A phenylalanine on a surface helix, with an arginine close by, marks this site on a heme-binding protein from Paracoccaceae. The binder is a 63-residue minibinder with two helices. Every structure and change in binding here is predicted, and none is measured.

Target: MTDISLTVAQAIVAHSIAYGAERGWNPLSTVVVDAGGHAIAFARGDLAPPGRLELAIGKAKMAVMLGMGGTEIGEKAELRPAFFTSLAQAYGPFALPGQGGGLIKDASGRVIGGIGVTGATSQQDAEAATFAITACGFTAEI

Starting binder: SEEVELFERLLRFLREFVKYQIDYAKENGYPDEDIDEIKEKGDEVRQIILREYRKVEEEEAAQ

That phenylalanine is target Phe83, initially surrounded by binder Phe7, Leu10, Ile48, Ile49 and Glu52. The arginine, target Arg80, pairs with binder Glu3 and Glu52. Each round makes replacements in the baseline, meaning the best design so far.

## Round 1: E3K/I48L

Against the starting baseline, E3K/I48L is predicted to give a far poorer binder. No reliable pose emerges. Binder Ile48 normally rests on target Phe83, Ser86 and Leu87, and leucine keeps that greasy character. Reversing the charge facing target Arg80 is the likelier problem, though the two effects cannot be separated.

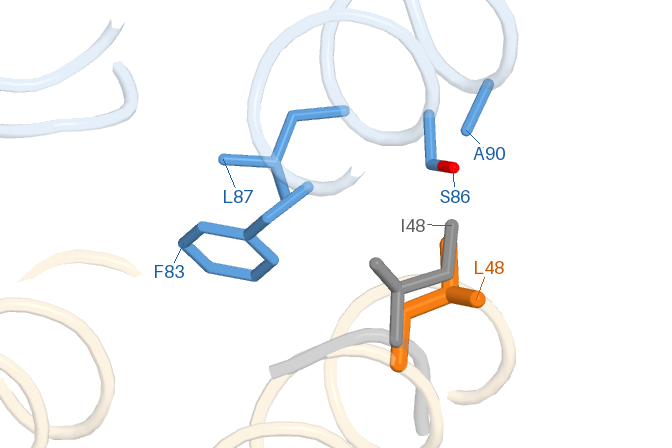
I48L overlaid on the baseline pose, with the old side chain gray, the new one orange, and target Phe83, Ser86, Leu87 and Ala90 blue. The close-ups each come from a single predicted structure, whose polar contacts are dashed; the text counts only contacts that most of the models share.

## Round 2: E44K/I48K/E52R

With E44K/I48K/E52R, predicted recognition of the target is much poorer. The binder has no dependable placement. Plausibly, its Lys48 brings charge onto a hydrophobic patch while its Arg52 repels target Arg80. Binder Glu44, which touches target Ala90, also reverses charge.

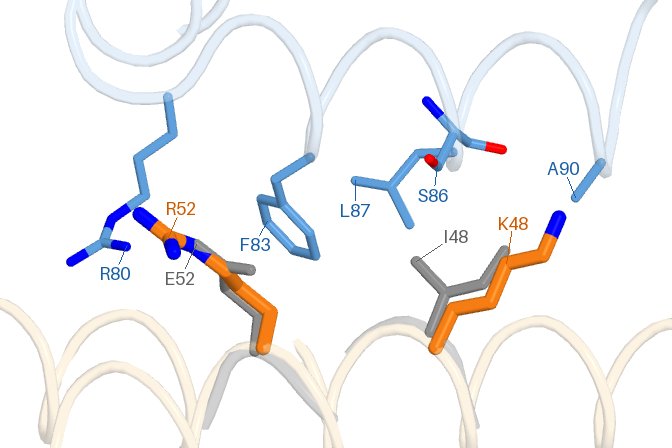
I48K/E52R overlaid on the baseline pose, beside target Arg80, Phe83 and Leu87.

## Round 3: Y24F/E52K

Expect Y24F/E52K to make binding much weaker. Without a trustworthy pose, only the old contacts offer clues. Binder Tyr24, which lies against target His38, loses its hydroxyl, and lysine cannot reproduce binder Glu52's salt bridge to target Arg80.

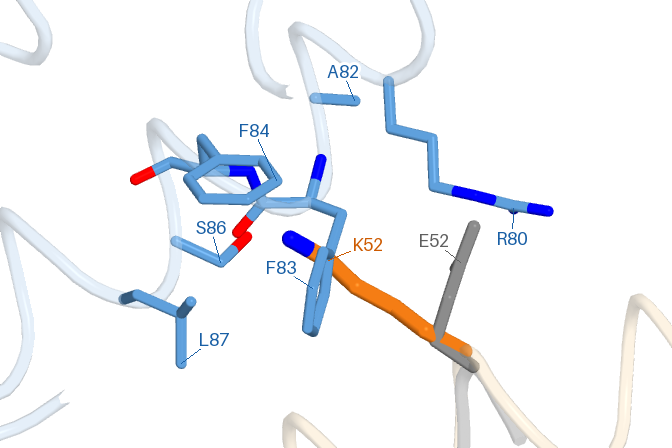
E52K overlaid on the baseline pose, near target Arg80, Phe83 and Ser86.

## Round 4: L6N/E52L

Next to the baseline, L6N/E52L is modelled to bind far worse. Its placement is uncertain. Binder Leu6, which leans on target Lys76, turns polar, and binder position 52 again loses its acid. Simply removing that charge may be costly, even without reversing it.

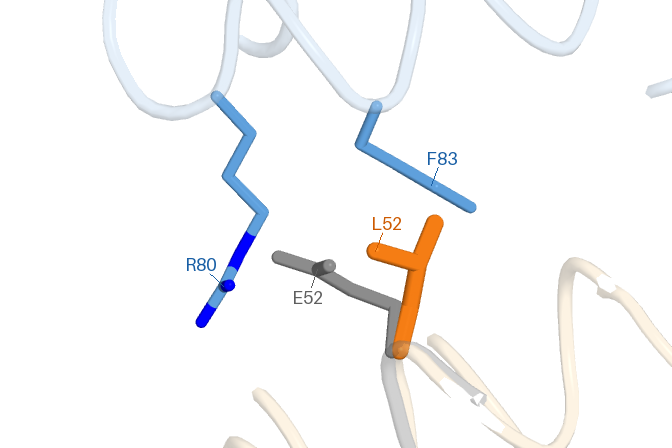
E52L overlaid on the baseline pose, with target Arg80 and Phe83.

## Round 5: L6F/E44R/E57K

The L6F/E44R/E57K variant is predicted to associate more readily than the baseline. The larger binder Phe6 keeps target Lys76 and also reaches Met68, whose flexible thioether suits an aromatic ring. Binder Arg44 gives up target Ala90, and binder position 57 has no lasting contact before or after.

Elsewhere, binder Glu59 gains a salt bridge to target Arg80, while a few contacts go, including binder Arg9's hydrogen bond to the target Gly67 backbone. The ring is a tempting explanation, but it is not tested alone. All three replacements carry forward.

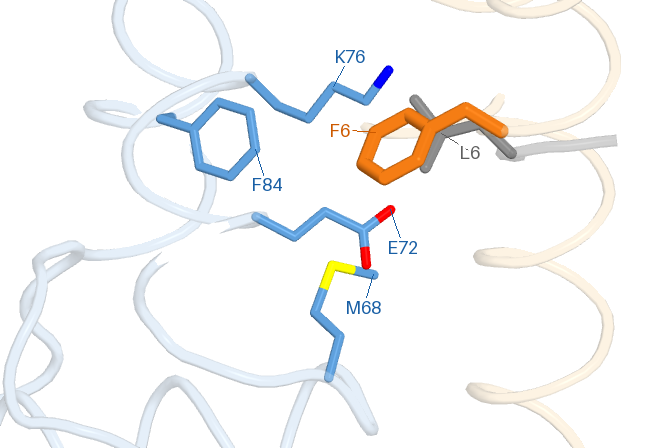
L6F among target Met68, Glu72, Lys76 and Phe84.

## Round 6: Y24H/K41F/V45L

Y24H/K41F/V45L computes as much looser than the new baseline. Binder Phe41 contacts target Met65 and Tyr91, but lacks the lysine's hydrogen bond to the Tyr91 backbone. Binder Leu45 stays on that tyrosine, while binder position 24 leaves target Met1 and only grazes Asp3. Binder Glu59 also loses its bridge.

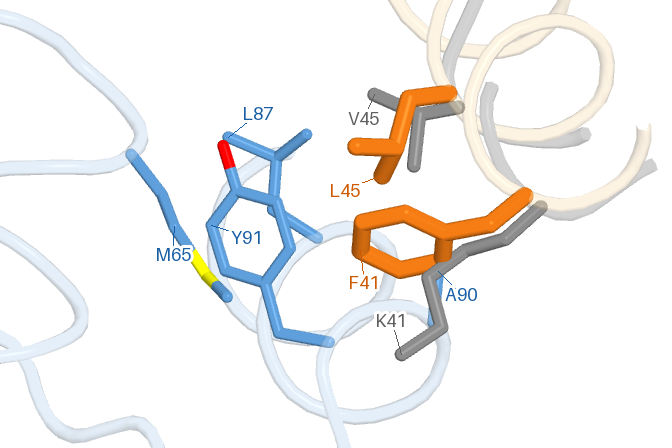
K41F/V45L with target Met65, Leu87, Ala90 and Tyr91.

## Round 7: K41L/V45L

K41L/V45L is predicted to leave a far poorer binder than the baseline. Both leucines touch target Tyr91, and binder Leu45 adds target Met65, yet the backbone hydrogen bond and binder Glu59's bridge disappear again. Target Tyr91 ends a helix, where exposed carbonyls welcome a positive donor, so losing the lysine is a reasonable suspect.

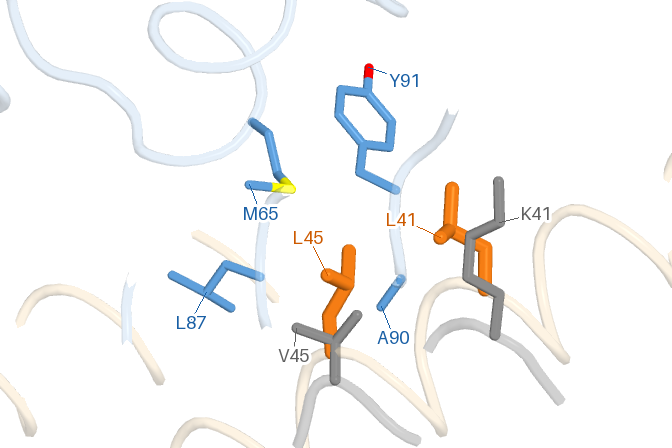
K41L/V45L facing target Met65, Leu87, Ala90 and Tyr91.

## Round 8: L10K/R44K/E52D

In the L10K/R44K/E52D variant, modelled recognition is much poorer. Binder position 10 abandons target Phe83 and hydrogen-bonds to the target Leu66 backbone. Binder Asp52 still pairs with target Arg80, and binder Lys44 just brushes target Ala90. The pose shifts, and bridges from binder Arg9 and Glu59 to target Glu72 and Arg80 break. Charge in the hydrophobic centre may be responsible.

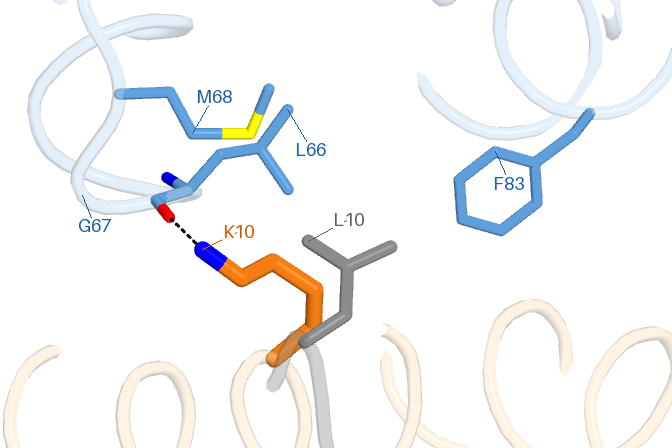
L10K near target Leu66, Gly67, Met68 and Phe83.

## Round 9: Q21N/V45L

Expect Q21N/V45L to leave binding about as strong as before. Binder Gln21 has no persistent partner in this baseline, whereas the shorter Asn21 hydrogen-bonds to target His38 and the Gly36 backbone. Binder Leu45 extends beyond target Tyr91 to Met65, Leu87 and Ala90. Losses around target Arg80, including binder Glu59's bridge, may offset these gains. Neither replacement is kept from this round.

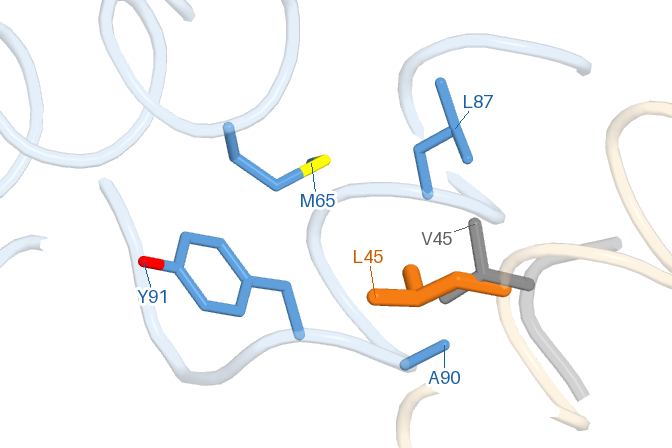
V45L among target Met65, Leu87, Ala90 and Tyr91.

## Round 10: F6A/L10M/K41Y

Compared with the baseline, F6A/L10M/K41Y is predicted to bind far worse. No convincing pose appears. Three contact points change together: the ring on target Met68 and Lys76, the leucine on target Leu66 and Phe83, and the lysine bonded to target Tyr91. Any could contribute.

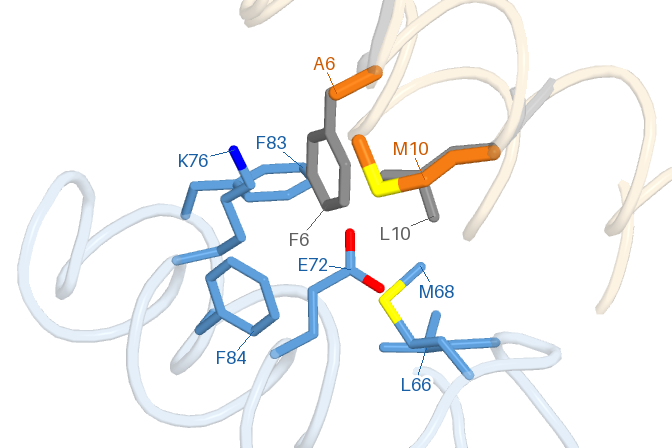
F6A/L10M overlaid on the baseline pose, with target Leu66, Met68, Lys76 and Phe83.

## Round 11: F13Q/D36E

F13Q/D36E is modelled to associate about as readily as the baseline. Binder Phe13 lies across target residues Val64 to Gly67. Glutamine keeps the Leu66 and Gly67 contacts and hydrogen-bonds to the Val64 backbone, apparently a fair exchange for the ring. Binder position 36 stays off the interface, and binder Glu59's bridge goes. The baseline stands.

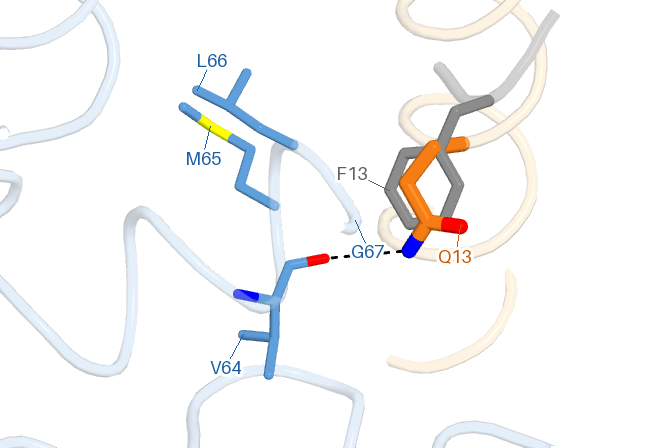
F13Q beside target Val64, Met65, Leu66 and Gly67.

## Round 12: Q21N/N28R

Q21N/N28R computes as roughly on par with the baseline. Binder Asn21 again bonds to target Gly36 and His38, while binder position 28 has no regular partner in either form. Contacts with target Arg80 thin out again, and the baseline is retained.

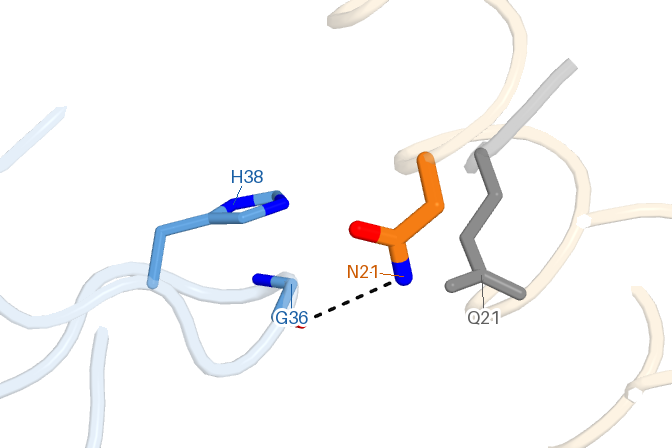
Q21N with target Gly36 and His38.

## Round 13: F6K/Y24L/E27A

Against the baseline, F6K/Y24L/E27A is predicted to make a much poorer binder. The pose is unresolved. Binder Lys6 would replace ring packing with a positive charge beside target Lys76, which seems unfavorable. The binder also loses its Tyr24 ring on target Met1, while its Glu27 has no stable contact to lose.

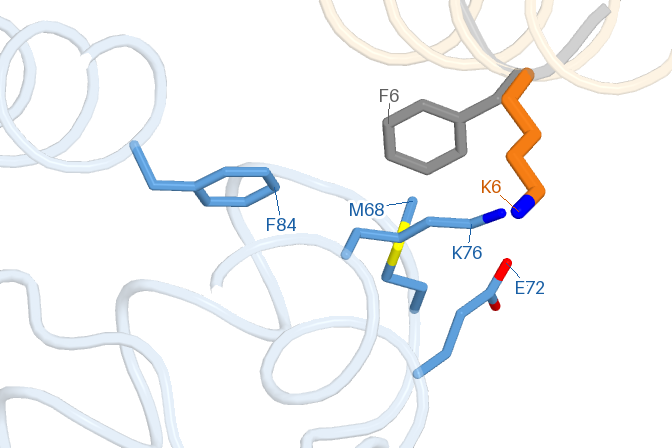
F6K overlaid on the baseline pose, near target Met68, Glu72, Lys76 and Phe84.

## Round 14: F13Q/Q21N/V45L

With F13Q/Q21N/V45L, predicted recognition is better. Binder Gln13 bonds to the target Val64 backbone, binder Asn21 bonds to target Gly36 and His38, and binder Leu45 spans target Met65, Leu87, Ala90 and Tyr91. Binder Phe17 and Ile49 gain packing too, although Glu59's bridge is lost.

Only F13Q separates this design from round 9, so glutamine appears to help in this setting despite the even result in round 11. Perhaps the three side chains seat the helices better together. All three carry forward.

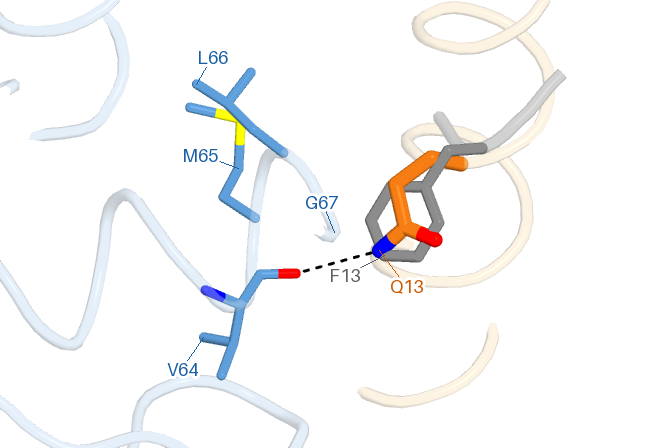
F13Q against target Val64, Met65, Leu66 and Gly67.

## Round 15: L10F/Q13V/D23N

Expect L10F/Q13V/D23N to weaken binding. Binder Phe10 reaches beyond target Phe83 to Met65, Leu66 and Leu87, but binder Val13 cannot donate the side-chain hydrogen bond to target Val64 and merely skims the surface. Binder Asn23 makes glancing contact with target Met1. The extra packing seemingly fails to cover the loss, or the ring itself crowds the interface.

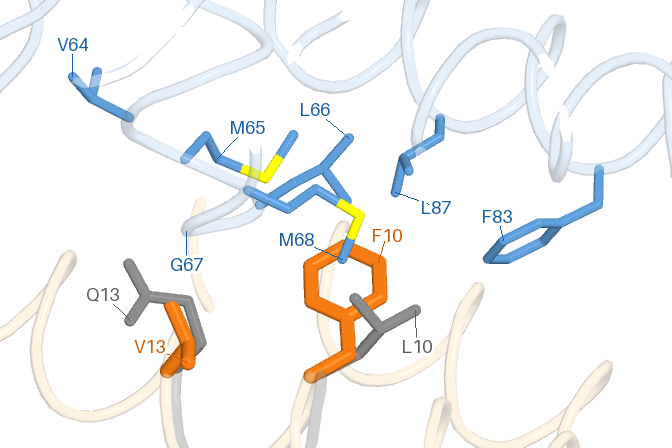
L10F/Q13V with target Val64, Met65, Leu66, Phe83 and Leu87.

## Round 16: N28R/I49M

Next to the baseline, N28R/I49M is predicted to bind better. Binder Met49 touches target Phe83 and Leu87, just as isoleucine does, though its unbranched chain may fit more comfortably. Binder Arg28 now grazes target Asp3, and binder Glu59 regains target Arg80. These contacts do not settle which replacement helps, and both are kept.

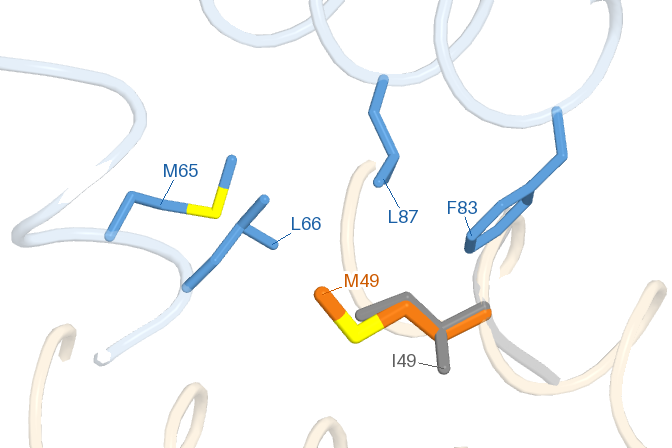
I49M beside target Met65, Leu66, Phe83 and Leu87.

## The resulting design

The round 16 design is the best overall and is predicted to bind far better than the start. It carries L6F/F13Q/Q21N/N28R/E44R/V45L/I49M/E57K.

Final binder: SEEVEFFERLLRQLREFVKYNIDYAKERGYPDEDIDEIKEKGDRLRQIMLREYRKVKEEEAAQ

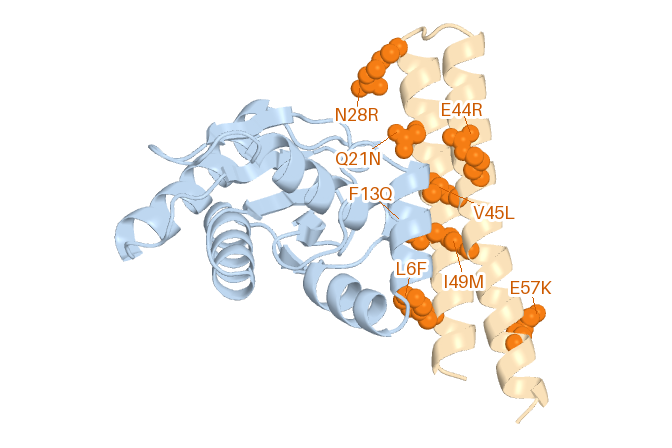
The whole final complex, with the target pale blue, the binder pale orange and side chains that differ from the start as orange spheres.

## What this target wants

The predictions favor a hydrophobic centre, with binder Phe7, Leu10, Ile48 and Met49 around target Phe83, and binder Phe17 and Leu45 on target Met65 and Tyr91. Binder position 6 suits a large nonpolar side chain against target Met68 and Lys76.

Around that centre, they favor acids facing target Arg80, especially binder Glu3 and Glu52, and donors for the target backbone: binder Gln13, Asn21 and Lys41. The two amides pay off in combination with binder Leu45, so replacements from rounds that tie with the baseline deserve a second try together.

Avoid positive charge at binder positions 3, 6, 10, 48 and 52, small or polar residues at 6, and hydrophobic or aromatic substitutes for Lys41. Keeping binder Tyr24 also looks prudent. Each of these warnings comes from rounds with several replacements, so treat them as inferences about predicted binding.